# Designing a minibinder for a CCL2-like lectin domain

The binder covers a surface of short strands and glycine-rich loops, carrying aromatic and charged side chains, on a CCL2-like lectin domain-containing protein from Rhizoctonia solani. It is a helical minibinder of 69 residues.

Target sequence: MPELYPSNGTYIIYNRVLSPNGKQLAMTFNGNGQSITATPLNAQDTKQQWVVQRYGPGRTGGSVYEIKPVENRNLEAGGSNNGTIVTIPVGSYVFSIYQHDTGYLIKNGDRRYPWALSPAAGGSSVIASSDSADEKQRWWFQPV

Starting binder: MSERYVRAIYRAKTRQITIALLVEYLKALKHRGLLKKYRKLAEKVIRDLKKKGIIDEEMFNYYMKFANQ

In silico complex, binder last:
């Protein structure tokens, strides 16, 4: 049984749903101000590696996280006006991450809007979506 | 900036929003180099949330340690 709340670490974060040609789709850093996209998992690609830092005790449901690209720790994941998840200069953004049903959810801090792919395809942007049982809203965390 | 966060924390409608705002506040203070300046206020907010039962003893100890770094 994976941990209910991920420990601090560096991860490849990939979607529960495979691309149409059977590839695992990993969250990918594209630069300051750019959206996080899904691309076929490549363990050597540092653009697919994320520092995940918890703020709070590991067993509490209230703990929240920051998520920073390995390639530029001066940036962090944040929300945007059109619902995409972007990488922007570090500030105060936090996210709730917890294990649920078929994988991990990554949500805004108050747990209303899970991160998803729509569709699960290479090049798709990661978006904040309406909470559902859709497996495109579920992620796996692979330690680097 | 500090007063707006503190107001939002006390006005938050759910436990989840309250905790997220507290962490956003503490994180913002740290990244802006304001933690020492606002330490007493941050500690008061953390103690108030403990009194209200919004955070437990383990969370209280964590956030107090954060505020005192």

All structures and binding changes here are computed predictions, with none measured at the bench. Each trial edits the binder and is compared with the current lead, initially the starting design.

## The helices facing target Tyr55, Pro57 and Ser92

Problem 1. What does A20K+E58M, in helices 2 and 4, do?

Solution. Predicted binding is greatly reduced, and no reliable pose emerges. In the current lead, Ala20 rests against target Gly109, while Glu58 touches target Pro57 and forms a salt bridge with Arg59. Lysine may crowd the first site and methionine cannot pair with arginine, but their effects cannot be separated.

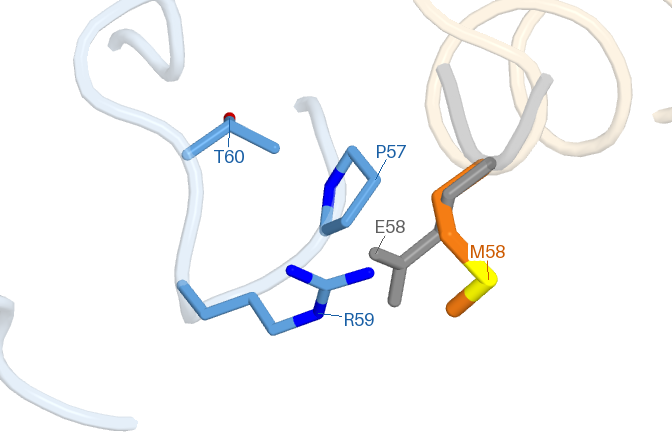
E58M laid onto the earlier design's pose near target Pro57, Arg59 and Thr60, with the old side chain gray, the new one orange and target residues blue. Here and below, any dashes link polar atoms that lie close in one sampled model; a bond that most other predictions lack is treated as absent in the text.

Problem 2. How does R15T+M59L, also in helices 2 and 4, fare?

Solution. It scores below the current lead. The pose shifts: Met59 lies against target Pro57 and Thr60, whereas the branched Leu59 meets Arg112. Neither residue at binder position 15 makes a lasting contact.

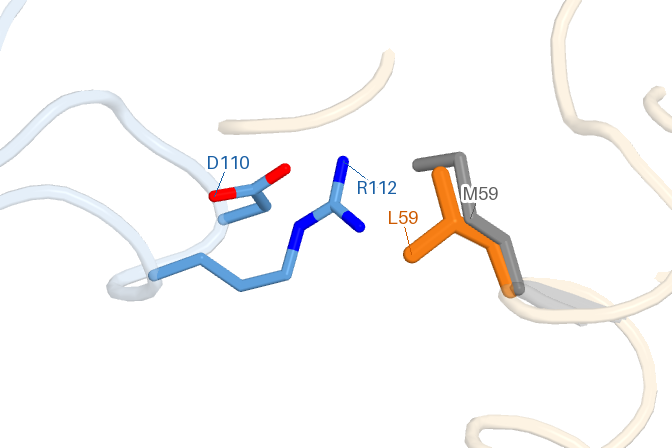
M59L near target Asp110 and Arg112, with the old binder laid onto the new pose.

Problem 3. What follows from Y5F in helix 1?

Solution. The modelled interface deteriorates sharply. Tyr5 hydrogen-bonds to target Ser92, but Phe5 lacks the hydroxyl and sits against Pro57 instead. Binder Lys27, Met59 and Tyr63 also lose contacts, suggesting that the hydroxyl helps position the whole binder.

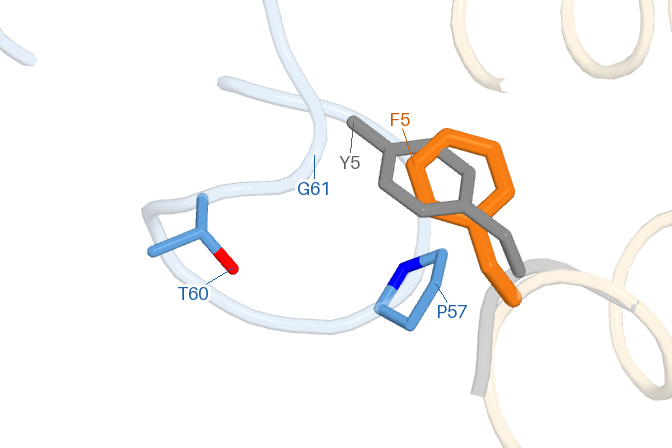
Y5F near target Pro57, Thr60 and Gly61, with the old binder laid onto the new pose.

Problem 4. What happens with V23K+E24M in helix 2?

Solution. The pair is expected to reduce affinity severely, and the binder's placement becomes uncertain. In the current lead, Val23 nestles against target Tyr55 and Val64, and Glu24 against Ser92 and Val94. A charge on the nonpolar patch is a plausible cause, though neither edit is tested alone.

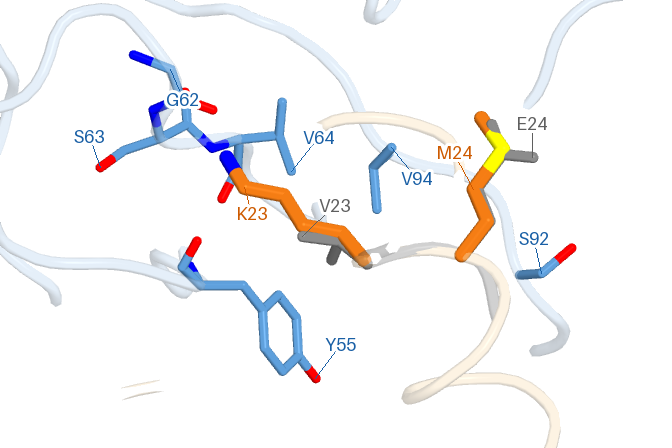
V23K+E24M laid onto the earlier design's pose near target Tyr55, Val64, Ser92 and Val94.

Problem 5. How does Y62W+F66I in helix 4 compare?

Solution. Predicted binding is essentially unchanged, so the current lead stays. Trp62 covers target Tyr55, Gly56 and Pro57 as Tyr62 does, without the hydrogen bond to Gly56's backbone. Ile66 only grazes Tyr55, which Phe66 lies against. Binder Tyr63 loses a hydrogen bond, perhaps offset by a new one from Gln16 to target Gly62.

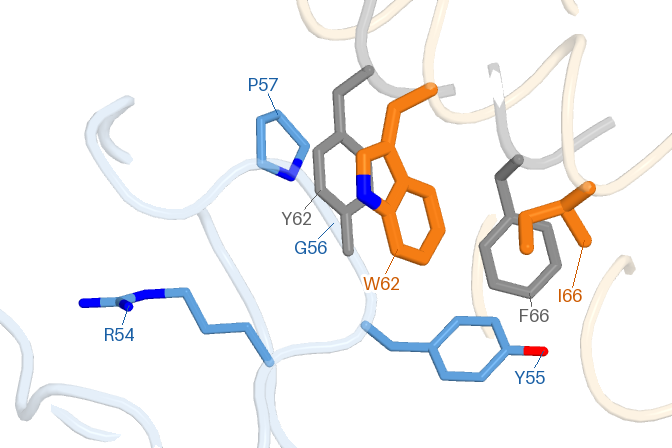
Y62W+F66I beside target Tyr55, Gly56 and Pro57.

## Helix 2 beside target Asp110 and Val94

Problem 6. What does A20E do?

Solution. It is predicted to improve binding and becomes the current lead. Where Ala20 touches target Gly109, the longer Glu20 hydrogen-bonds to the backbone of Asp110. A carboxylate suits an exposed backbone amide, which probably outweighs binder Tyr62 losing its bond to target Gly56.

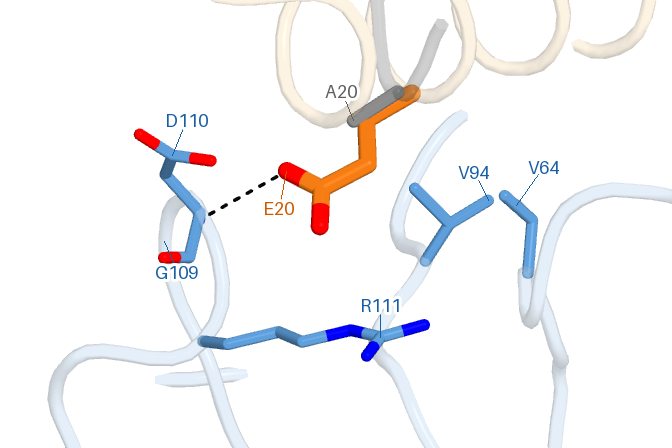
A20E near target Gly109, Asp110 and Arg111.

Problem 7. What comes of adding I17E+E24R?

Solution. The modelled interface improves, and both edits are carried forward. Glu17 keeps Ile17's contact with target Asp110 and adds a hydrogen bond involving backbone, despite bringing like charges close. Arg24 lies on target Ser92 and Val94, as Glu24 does, while binder Lys27 loses touch with target Tyr55. Neither edit can take sole credit.

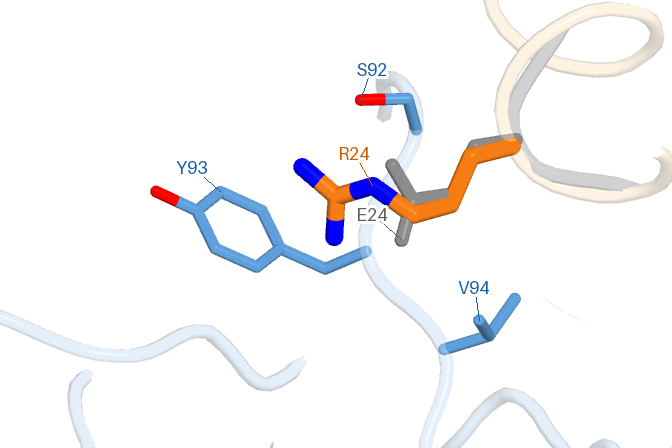
E24R beside target Ser92, Tyr93 and Val94.

## The loop around target Thr60 and the acidic site

Problem 8. How does Q16N+Y62H, in helices 2 and 4, fare?

Solution. It scores far below the current lead. The shorter Asn16 keeps Gln16's contact with target Arg111 but loses its hydrogen bond to Ser63's backbone. His62 bonds to target Gly56, yet its smaller ring gives up Tyr62's contact with Tyr55. Either loss could matter.

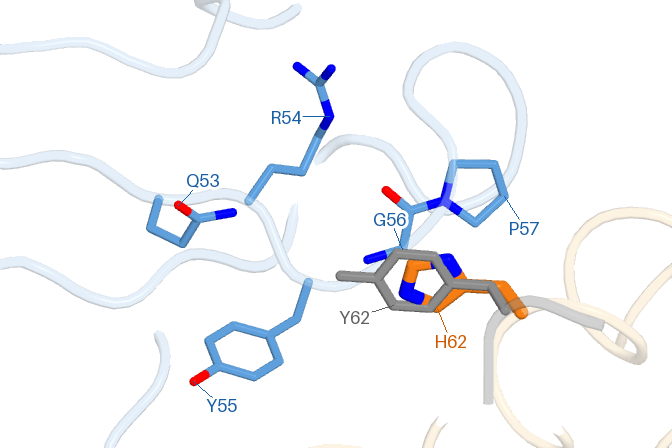
Y62H beside target Tyr55, Gly56 and Pro57.

Problem 9. What does R15K in helix 2 do?

Solution. Predicted binding is reduced. In the current lead, Arg15 hydrogen-bonds to the backbone of target Thr60, whereas Lys15 finds no stable partner. Binder Gln16 also switches from target Ser63 to Ser96. The charge is the same, so arginine's reach and hydrogen-bonding geometry may be the difference.

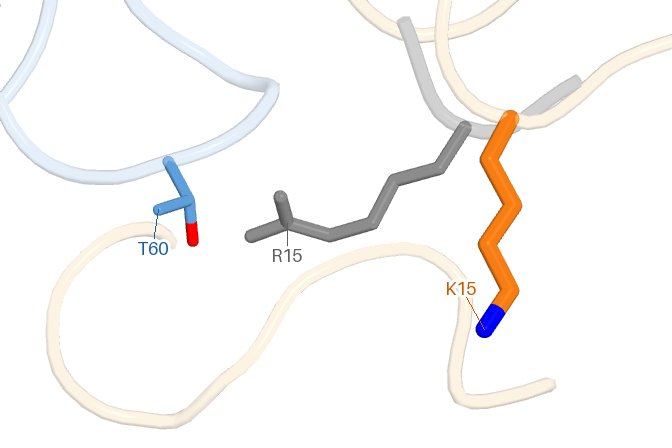
R15K near target Thr60.

Problem 10. What about K27H in helix 2?

Solution. This edit is predicted to impair binding severely, leaving no dependable pose. Lys27 forms salt bridges with target Glu66 and Glu76, hydrogen-bonds to Tyr93's backbone and rests against Gly91 and Ser92. Histidine, shorter and mostly neutral, probably cannot serve this acidic site.

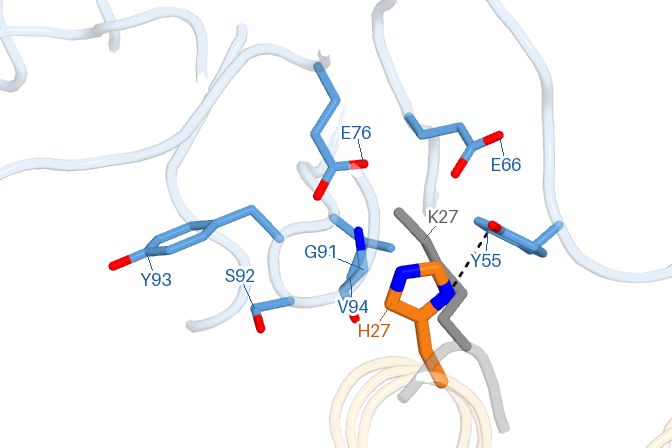
K27H near target Glu66, Glu76, Gly91, Ser92 and Tyr93.

Problem 11. What follows from T14N+H31Y, in a loop and helix 2?

Solution. The variant scores about level with the current lead and is not kept. Asn14 preserves Thr14's hydrogen bond to target Asp110 but loses its packing. Tyr31 covers target Val90 and Gly91 like His31 and adds a hydrogen bond to Lys68, with no net predicted benefit.

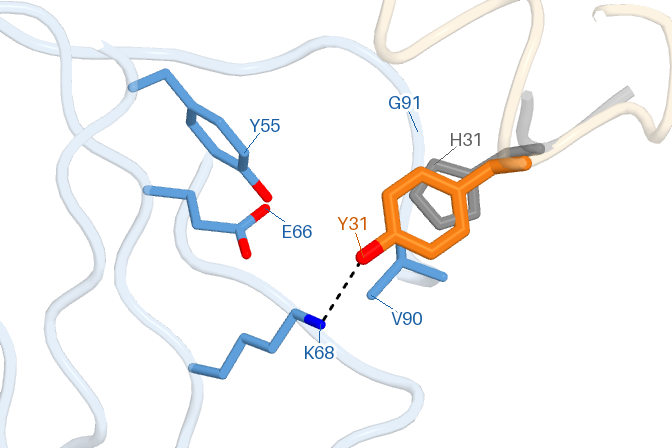
H31Y near target Lys68, Val90 and Gly91.

## The rim around target Pro57, Ser92 and Arg111

Problem 12. How does R15K+M59E, in helices 2 and 4, compare?

Solution. The pair is expected to enhance affinity and becomes the current lead. Lys15 again loses the bond to target Thr60. Glu59 keeps Met59's contact with target Pro57 but leaves Gly61, and binder Lys27 regains target Tyr55. Since R15K alone scores lower, M59E appears responsible. Nearby target arginines may favor an acid, though no salt bridge appears to explain the gain.

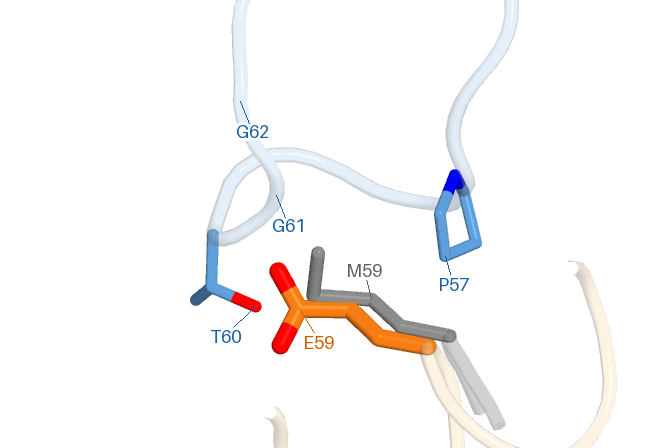
M59E near target Pro57, Thr60, Gly61 and Gly62.

Problem 13. What does R24Y in helix 2 do?

Solution. The modelled interface deteriorates. Tyr24 hydrogen-bonds to target Ser92 but gives up Arg24's contact with Val94. Binder Tyr5 loses its own bond to that serine, so the new ring may displace a more useful partner.

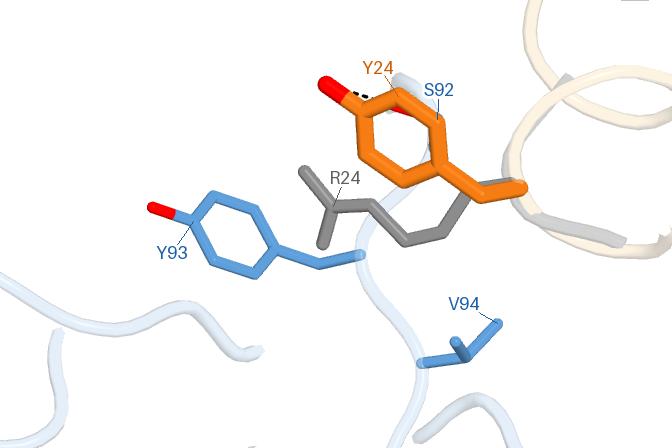
R24Y beside target Ser92, Tyr93 and Val94.

Problem 14. What happens with E59Y in helix 4?

Solution. It scores below the current lead. Glu59 touches only target Pro57, while Tyr59 also covers Gly56 and Gly61 and hydrogen-bonds to Arg54 and the backbones of Thr60 and Gly62. These added contacts do not explain the decline; losing the negative charge might.

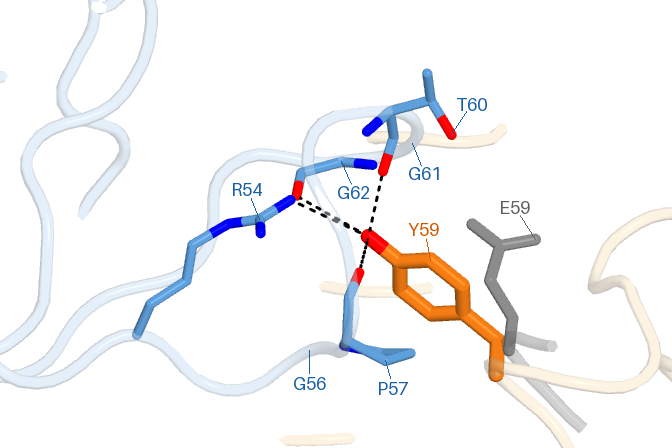
E59Y among target Arg54, Gly56, Pro57, Thr60, Gly61 and Gly62.

Problem 15. How does Q16W+E58D, in helices 2 and 4, fare?

Solution. Predicted binding is reduced. Trp16 lies against target Gly61 and Arg111 but lacks Gln16's bond to Ser63, and binder Arg24 slips off target Val94. Asp58 touches target Pro57 just as Glu58 does, which points tentatively to the tryptophan.

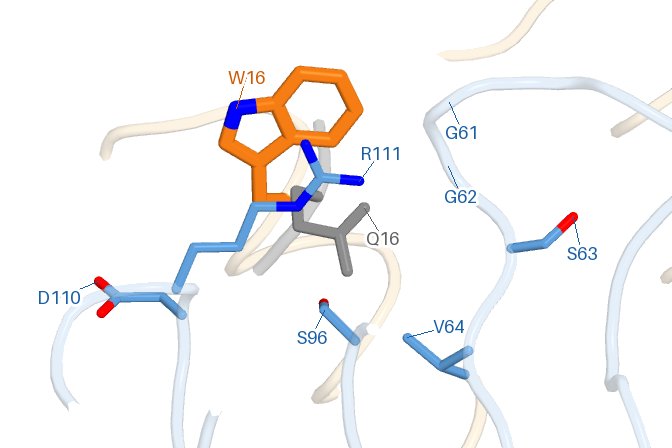
Q16W near target Gly61, Ser63 and Arg111.

Problem 16. What comes of Q16E+R32K in helix 2?

Solution. The pair is expected to reduce affinity greatly. Glu16 still touches target Arg111 but loses the Ser63 bond, and binder Ile19 leaves target Val64. Neither Arg32 nor Lys32 holds a target contact. Glutamate lacks glutamine's hydrogen-bond donor, a likely but unisolated cause.

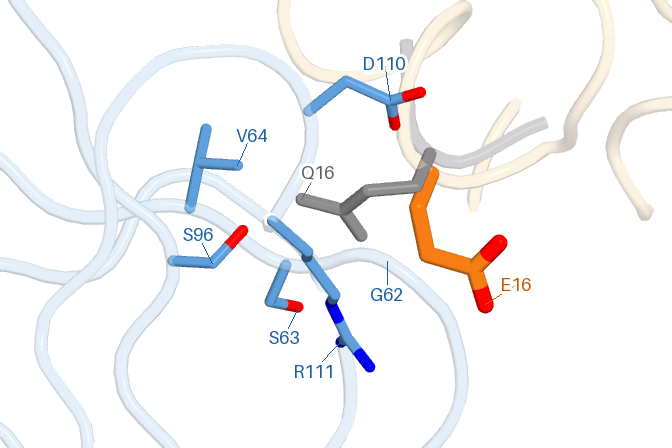
Q16E near target Ser63, Val64 and Arg111.

## What the target wants

The best design comes from trial 12 and carries R15K+I17E+A20E+E24R+M59E. It scores far above the start, with a confidently modelled interface.

Final binder: MSERYVRAIYRAKTKQETIELLVRYLKALKHRGLLKKYRKLAEKVIRDLKKKGIIDEEEFNYYMKFANQ

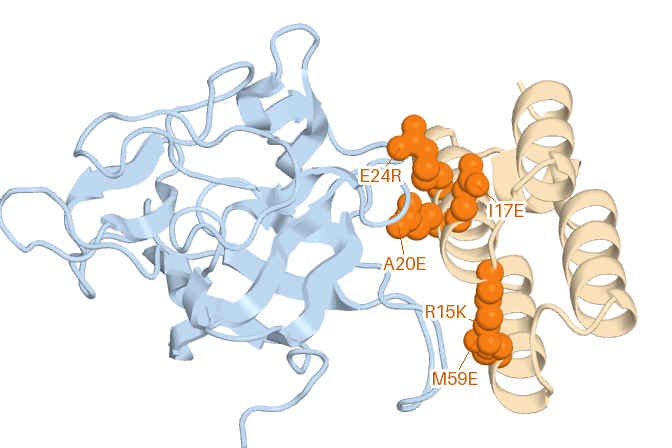
The final complex, with the target pale blue, the binder pale orange and side chains that differ from the start as orange spheres.

The predictions favor a long, positive Lys27 reaching target Glu66 and Glu76, and the hydroxyl of binder Tyr5 meeting target Ser92. Binder Glu20 suits the backbone of target Asp110, and glutamate is the preferred residue tried at binder position 59. Binder Glu17 and Arg24 are supported as a pair. Gln16 appears useful too, since every variant replacing it loses the bond to target Ser63 and scores lower, although each includes another edit.

Around these polar contacts, the favored designs keep binder Ile19 and Val23 on target Val64, and a large aromatic at binder position 62 over target Tyr55 and Pro57. The predictions argue against histidine at binder position 27, phenylalanine at 5 and tyrosine at 24 or 59, and less directly against lysine at 20 or 23. Extra contacts alone do not ensure better predicted binding.